Student: How does a small helical binder grip a surface where greasy side chains lie among acids and bases? That is the problem posed by this site on the glycine cleavage system transcriptional repressor from Motilimonas.

The target sequence is: MNTQFMATIAGSDRPNLLKILAEKTHNLGGKWLDSKISRLEGQLVGIIKIDMPEENMSALKAEFNAIADFHVSTSAINLVTVTECEQVEVRIEAKDKPGLISDITNLLDQKGVTIEHMENHRLSVAEMGTIVFYADMNLLVPVDLGTELLLDELKNINQDLRVEAVA

The starting minibinder, 69 residues long, is: SRRRRRRFMREVMRRLVEYQREYIKAKKRGDEEEIRRTRERFKKDMREIGRKFGAEEEVERIIEEVLSQ

A model of the two together, with the target as the first chain:
Amino acid sequence: MNTQFMATIAGSDRPNLLKILAEKTHNLGGKWLDSKISRLEGQLVGIIKIDMPEENMSALKAEFNAIADFHVSTSAINLVTVTECEQVEVRIEAKDKPGLISDITNLLDQKGVTIEHMENHRLSVAEMGTIVFYADMNLLVPVDLGTELLLDELKNINQDLRVEAVA
Amino acid sequence: SRRRRRRFMREVMRRLVEYQREYIKAKKRGDEEEIRRTRERFKKDMREIGRKFGAEEEVERIIEEVLSQ
């Protein structure tokens, strides 16, 4: 009897890590149905939807947790209410300020916009007395909100903030 | 003037963001040749901005700081 669950994985990256995790899953009769995996600064994180024999779930968790400097947790699959959305890639460029990410995320949350993916970077330039902020985001924008209106509101968060939708 | 100074800073800021974006993309791929080309384009473009606004020494210090990171 098969079951489906979410595995959350996190730890130090190393050669062939994903291959090892996939093999351990396969050897226990499991399949990766969906996954999102990211790497940053020698760390790997991921969320994986797994379908496998229920009796093998504990063994899989044990095998993943036996990997040095690596953790797994499992959780049930949550039902999510789906609102019709447009997927928009957005690029933000700004002079940094305290709370900039909080201001961005608060605006998006207030508008019912989901951040599906975000990465941001900062570059300190002491000669100019400034920090340069750059972010790429994949957004799910409710169709009744309007992407143009959202971009205009984002632009008003900070005086030097530039926002553009990318294909 | 203050208006000219603001335009200079705006142009520099935009080129810094562009550099950062290009560098991060190249670094993720380990593309050493593209990293080198990105740094050369950055220097060239920044020096043009410096000449345009009569700020060549300031621009060279900015270049040195950014490329040392």

Tutor: It has to cover the nonpolar surface while accommodating the charges around it. The target presents Leu123, Val125, Val132 and Tyr134 on strands, along with the charged Arg91, Glu93 and Arg162, and a short helical stretch carries Ala126, Glu127 and Met128. The binder meets them with its first and third helices. Every structure we discuss is predicted, and every binding outcome is inferred from those structures, with nothing measured.

Student: What does M9L do in the binder's first helix?

Tutor: Predicted binding is essentially unchanged. Met9 rests against the target's Met128, whereas the shorter, branched leucine only grazes it. The binder's Met13 and Val66 also lose contact with the target's Lys95 and Val125, respectively. This much loosening seems tolerable, but the starting sequence remains our working design.

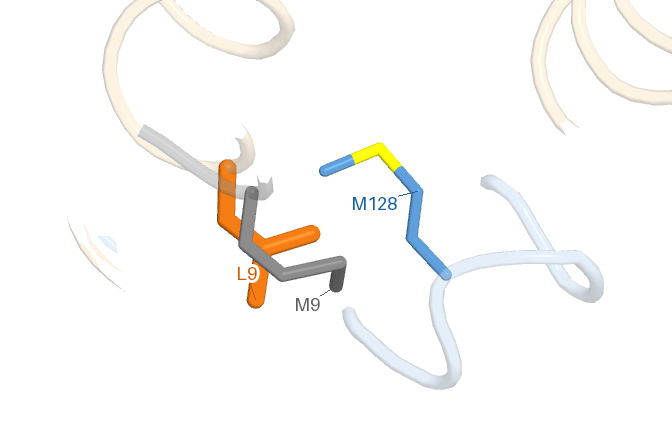
M9L beside target Met128, with the old side chain in gray, the new one in orange and the target in blue. Here and below, any dashes link polar atoms that lie close in one sampled model; the text follows the consensus of the predictions, so the two can differ.

Student: And E65V, in the third helix?

Tutor: Predicted binding is far weaker. The binder's Glu65 lies against the target's Val125 and Ala126 and hydrogen bonds to the backbone of Ala126 and Glu127. A valine side chain cannot make those bonds, which is a likely cause. This design has no reliably modelled position on the target, so valine's own contacts are unknown.

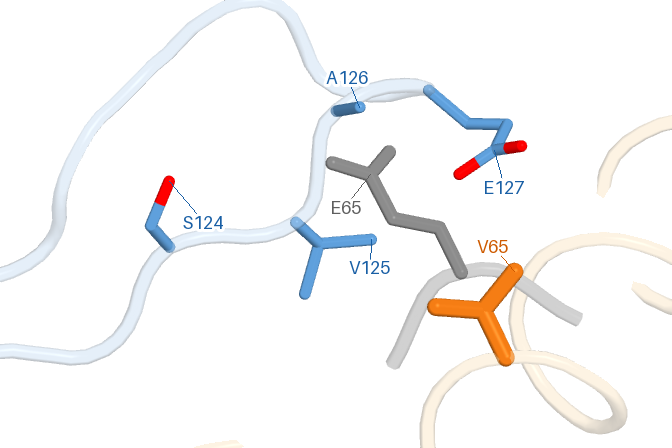
E65V with target Ser124, Val125, Ala126 and Glu127.

Student: How does R21Y fare in the first helix?

Tutor: It leaves predicted binding about the same and is not kept. Arg21 forms a salt bridge with the target's Glu93 and packs against Tyr134 and Arg91, despite sharing the latter's positive charge. Tyrosine preserves that packing and reaches the target's Asp136. Removing an attraction and a repulsion together may roughly balance out.

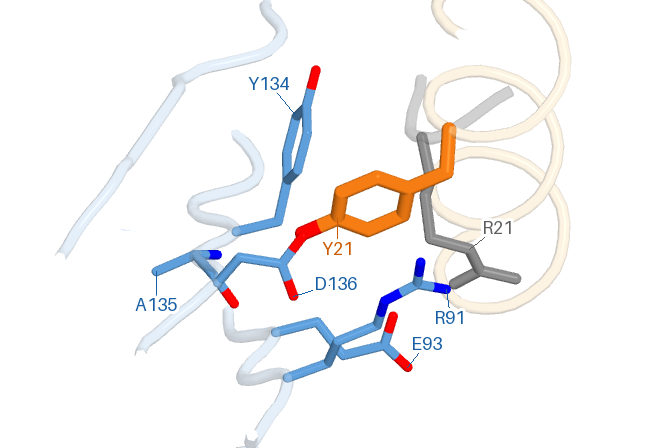
R21Y with target Arg91, Glu93, Tyr134 and Asp136.

Student: What about R14W, on the same helix?

Tutor: Predicted binding is improved. Arg14 sits near the target's Arg162, putting like charges together. Tryptophan instead lies against the target's Glu93, Asp160, Leu161 and Arg162. The gain plausibly comes from relieving repulsion and adding a broad ring, since even charged residues offer carbon atoms to pack against.

Elsewhere, the binder's Arg10 gains a salt bridge to target Asp160 and its Gln20 bonds to the backbone of target Arg122, while its Met13 leaves target Val132. R14W joins the working design.

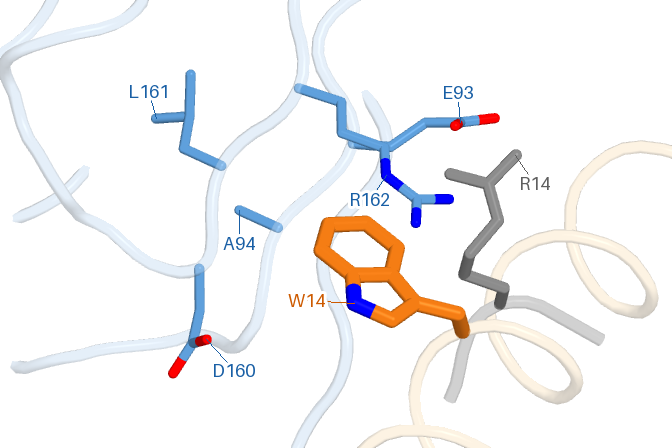
R14W with target Glu93, Asp160, Leu161 and Arg162.

Student: What happens with K43A, in the second helix?

Tutor: There is no real change in predicted binding. Neither lysine nor alanine makes lasting contact with the target here, which fits that result. The binder's Lys25 comes near the target's like-charged Arg91, without evident cost. Lys43 stays.

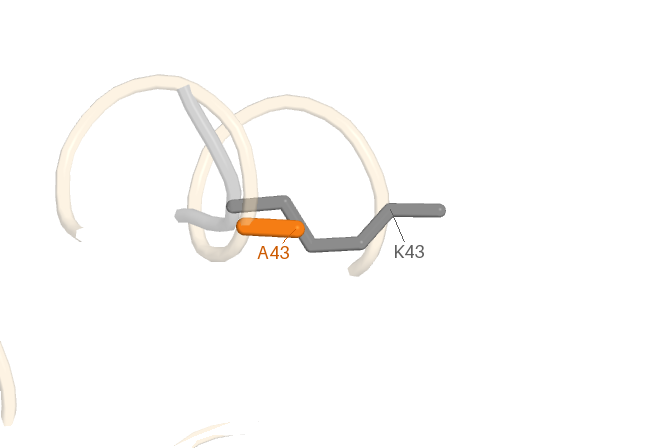
K43A, with no target residue near enough to be drawn.

Student: Suppose the design carries R21F/E65R.

Tutor: Predicted binding is greatly reduced, and the binder cannot be placed with any certainty. Phenylalanine cannot keep Arg21's salt bridge, and arginine at binder position 65 cannot accept hydrogen bonds from the target backbone as glutamate can. Given R21Y and E65V, position 65 is the likelier cause, but this pair does not separate the effects.

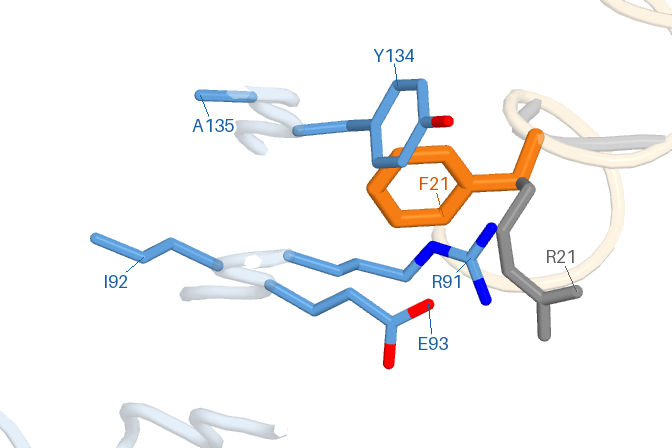
R21F, laid onto the earlier design's pose, with target Arg91, Glu93 and Tyr134.

Student: What comes of V17A, in the first helix?

Tutor: Predicted binding holds about level. Val17 touches the target's Glu93 and Val132, while alanine reaches only Glu93. The binder's Gln20 also loses its bond to the backbone of target Arg122. Neither lost contact seems essential, though the working design keeps valine.

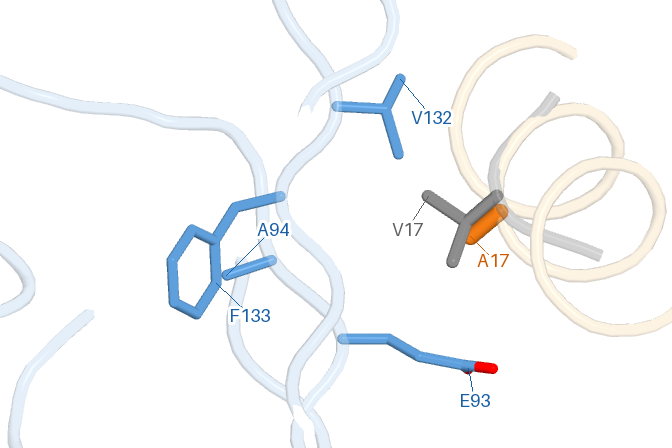
V17A with target Glu93, Ala94, Val132 and Phe133.

Student: And L16F, next door?

Tutor: That makes predicted binding much weaker. Leu16 nestles among the target's Val125, Met128 and Val132. Phenylalanine keeps Val125 and Met128 but exchanges Val132 for Leu123. Its binder neighbors shift too: Met13 gains packing, but Val17 loses target Val132, and Gln20 loses target His121 and Arg122. The ring is suitably hydrophobic, so its shape is probably the difficulty.

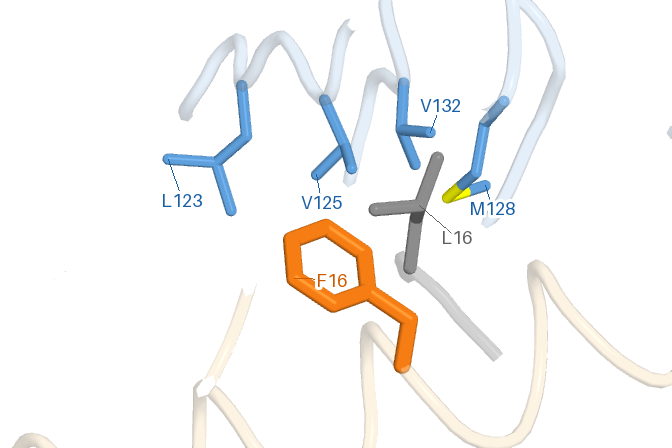
L16F with target Leu123, Val125, Met128 and Val132.

Student: What does R10N do, earlier in that helix?

Tutor: Predicted binding is about unchanged. Arg10's salt bridge to the target's loop residue Asp160 disappears, and asparagine finds no steady partner. Surface salt bridges compete with water, which may explain why this one counts for little. Arg10 is retained.

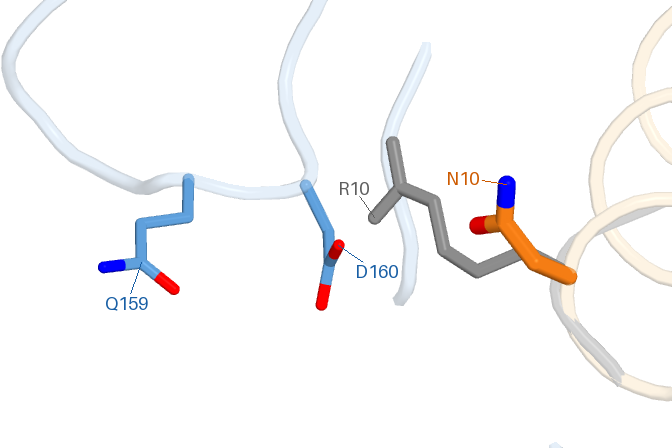
R10N with target Gln159 and Asp160.

Student: How about reversing a charge with R21D?

Tutor: Predicted binding is sharply reduced. Aspartate loses Arg21's packing against the target's Arg91 and Tyr134 and its salt bridge to Glu93, and it sits near the target's negative Asp136. The binder's Gln20 also comes off target Leu123. Since tyrosine manages without the salt bridge, lost packing and new repulsion are the more likely reasons.

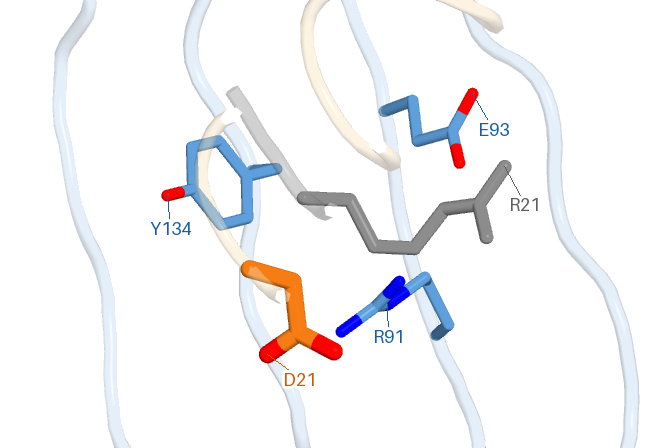
R21D with target Arg91, Glu93 and Tyr134.

Student: What is the outcome for L16M?

Tutor: Predicted binding is weaker, though the drop is smaller than with phenylalanine. Methionine likewise trades the target's Val132 for Leu123, and again binder Val17 loses target Val132 and binder Gln20 loses target His121. Contacts gained elsewhere do not appear to compensate. Both replacements suggest that leucine's compact, branched shape seats this helix better.

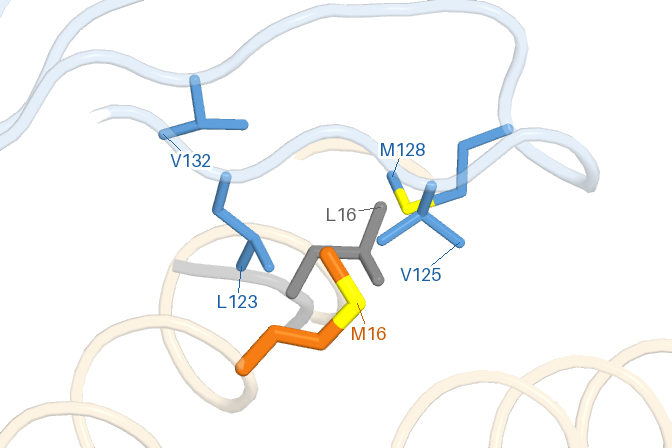
L16M with target Leu123, Val125, Met128 and Val132.

Student: And Y19H/E65L, spanning the first and third helices?

Tutor: Predicted binding is far weaker, with no dependable arrangement of the complex. Tyr19 only brushes the target's Leu123, while Glu65 makes backbone hydrogen bonds that leucine cannot supply. Histidine may contribute, but valine, arginine and leucine at binder position 65 all accompany the same result, which points to the missing glutamate.

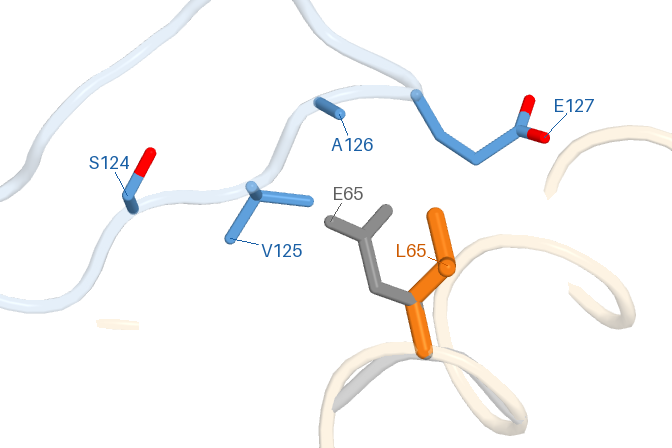
E65L, laid onto the earlier design's pose, with target Ser124, Val125, Ala126 and Glu127.

Student: What does Q69M do at the binder's tail?

Tutor: Predicted binding stays much the same. Gln69 hydrogen bonds to the backbone of the target's Ser124, whereas methionine leans on the target's Leu123. A polar contact is apparently exchanged for a nonpolar one of similar worth, and the replacement is not carried forward.

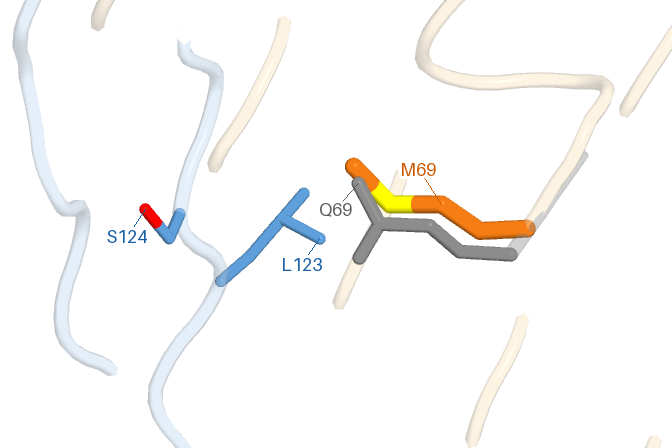
Q69M with target Leu123 and Ser124.

Student: How does I62V fare in the third helix?

Tutor: Predicted binding is stronger. Valine is one carbon smaller than isoleucine, yet both pack against the target's Glu127 and Met128, and the binder's Leu16 actually loses its contact with that methionine. The contacts do not explain the gain. The working design now carries R14W/I62V.

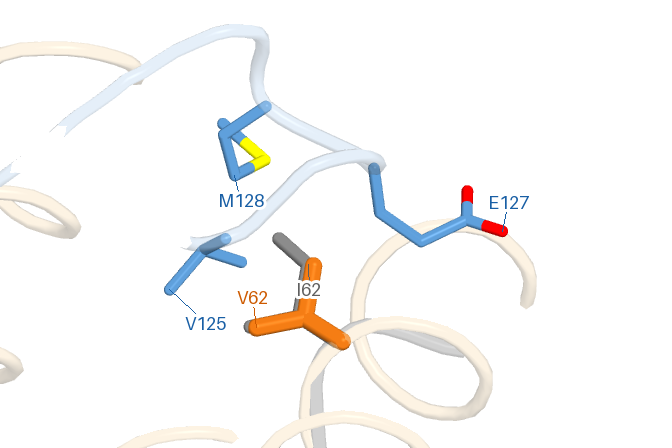
I62V with target Val125, Glu127 and Met128.

Student: What about E58F, one turn away?

Tutor: It reduces predicted binding. In the working design, Glu58 touches the target's Met128, and phenylalanine adds the target's Glu127. The first helix changes too, gaining contacts with target Gln159, Val132 and Tyr134, while binder Met13 and Trp14 lose target Asp160 and Trp14 also loses Leu161. That rearrangement may outweigh the local packing, and Glu58 stays.

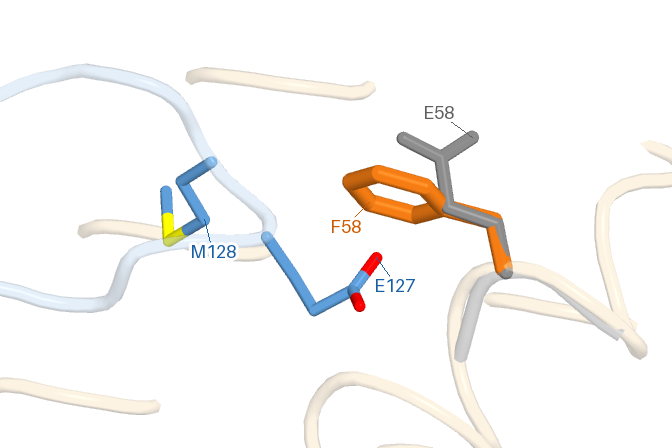
E58F, with the old binder laid onto the new pose, beside target Glu127 and Met128.

Student: And M13F/K25Q, both in the first helix?

Tutor: Predicted binding is improved, and both are kept. Met13 contacts the target's Lys95 and Asp160, while phenylalanine covers Ala94, Lys95 and Val132. Lys25 sits near the target's positive Arg91, whereas neutral glutamine just skims Arg91 and Tyr134. Better packing on the strands, less repulsion or both could be responsible, as neither replacement appears alone.

The binder's Gln20 and Ile24 also gain target Val132 and Tyr134, respectively, and its Lys28 gains a salt bridge to target Asp136. Meanwhile Trp14 gives up target Glu93 and Leu161, and Gln20 leaves target His121.

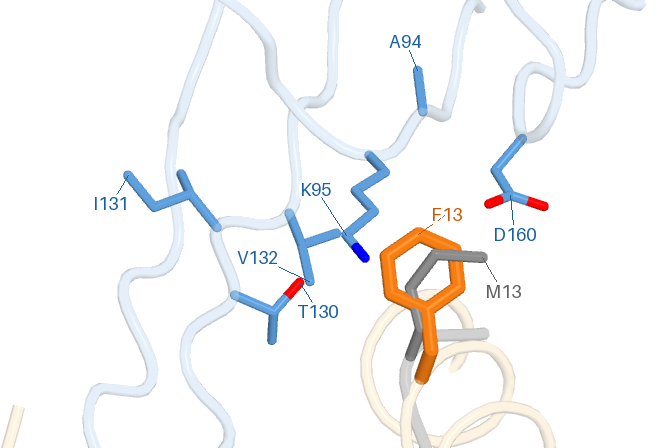
M13F with target Ala94, Lys95, Val132 and Asp160.

Student: Which design comes out best overall?

Tutor: The one carrying M13F/R14W/K25Q/I62V. Its predicted binding is far stronger than the starting design's, and its interface is modelled with confidence.

Its sequence is: SRRRRRRFMREVFWRLVEYQREYIQAKKRGDEEEIRRTRERFKKDMREIGRKFGAEEEVERVIEEVLSQ

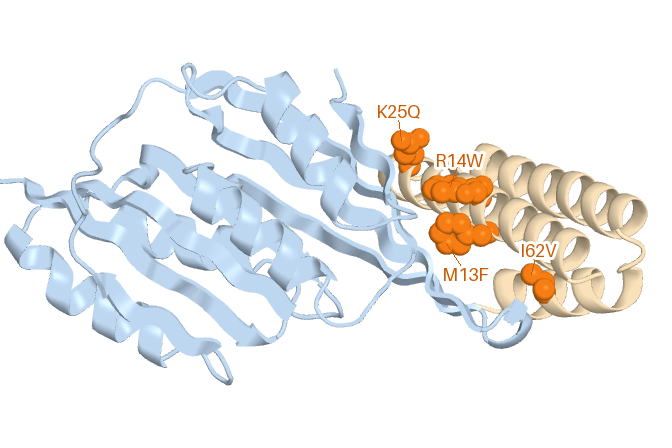
The whole final complex, with the target in pale blue, the binder in pale orange and the side chains that differ from the start as orange spheres.

Student: So what does this target want from a binder?

Tutor: The predictions favor a first helix that packs closely on the target's strands. That means tryptophan at binder position 14, against target Asp160 and Arg162, and leucine at 16, beside target Val125. Position 21 suits a large side chain, arginine or tyrosine, that reaches target Arg91 and Tyr134. Phenylalanine at 13 and glutamine at 25 are favored as a pair. On the third helix, they favor valine at 62, against target Met128, and especially glutamate at 65, bonding to the backbone of target Ala126 and Glu127.

Binder positions 9, 10, 17, 43 and 69 tolerate the replacements tried. The predictions argue against giving up Glu65, or placing aspartate at 21, phenylalanine or methionine at 16, or phenylalanine at 58. Added hydrophobic bulk appears to help only where its shape fits and the hydrogen bonds from Glu65 survive.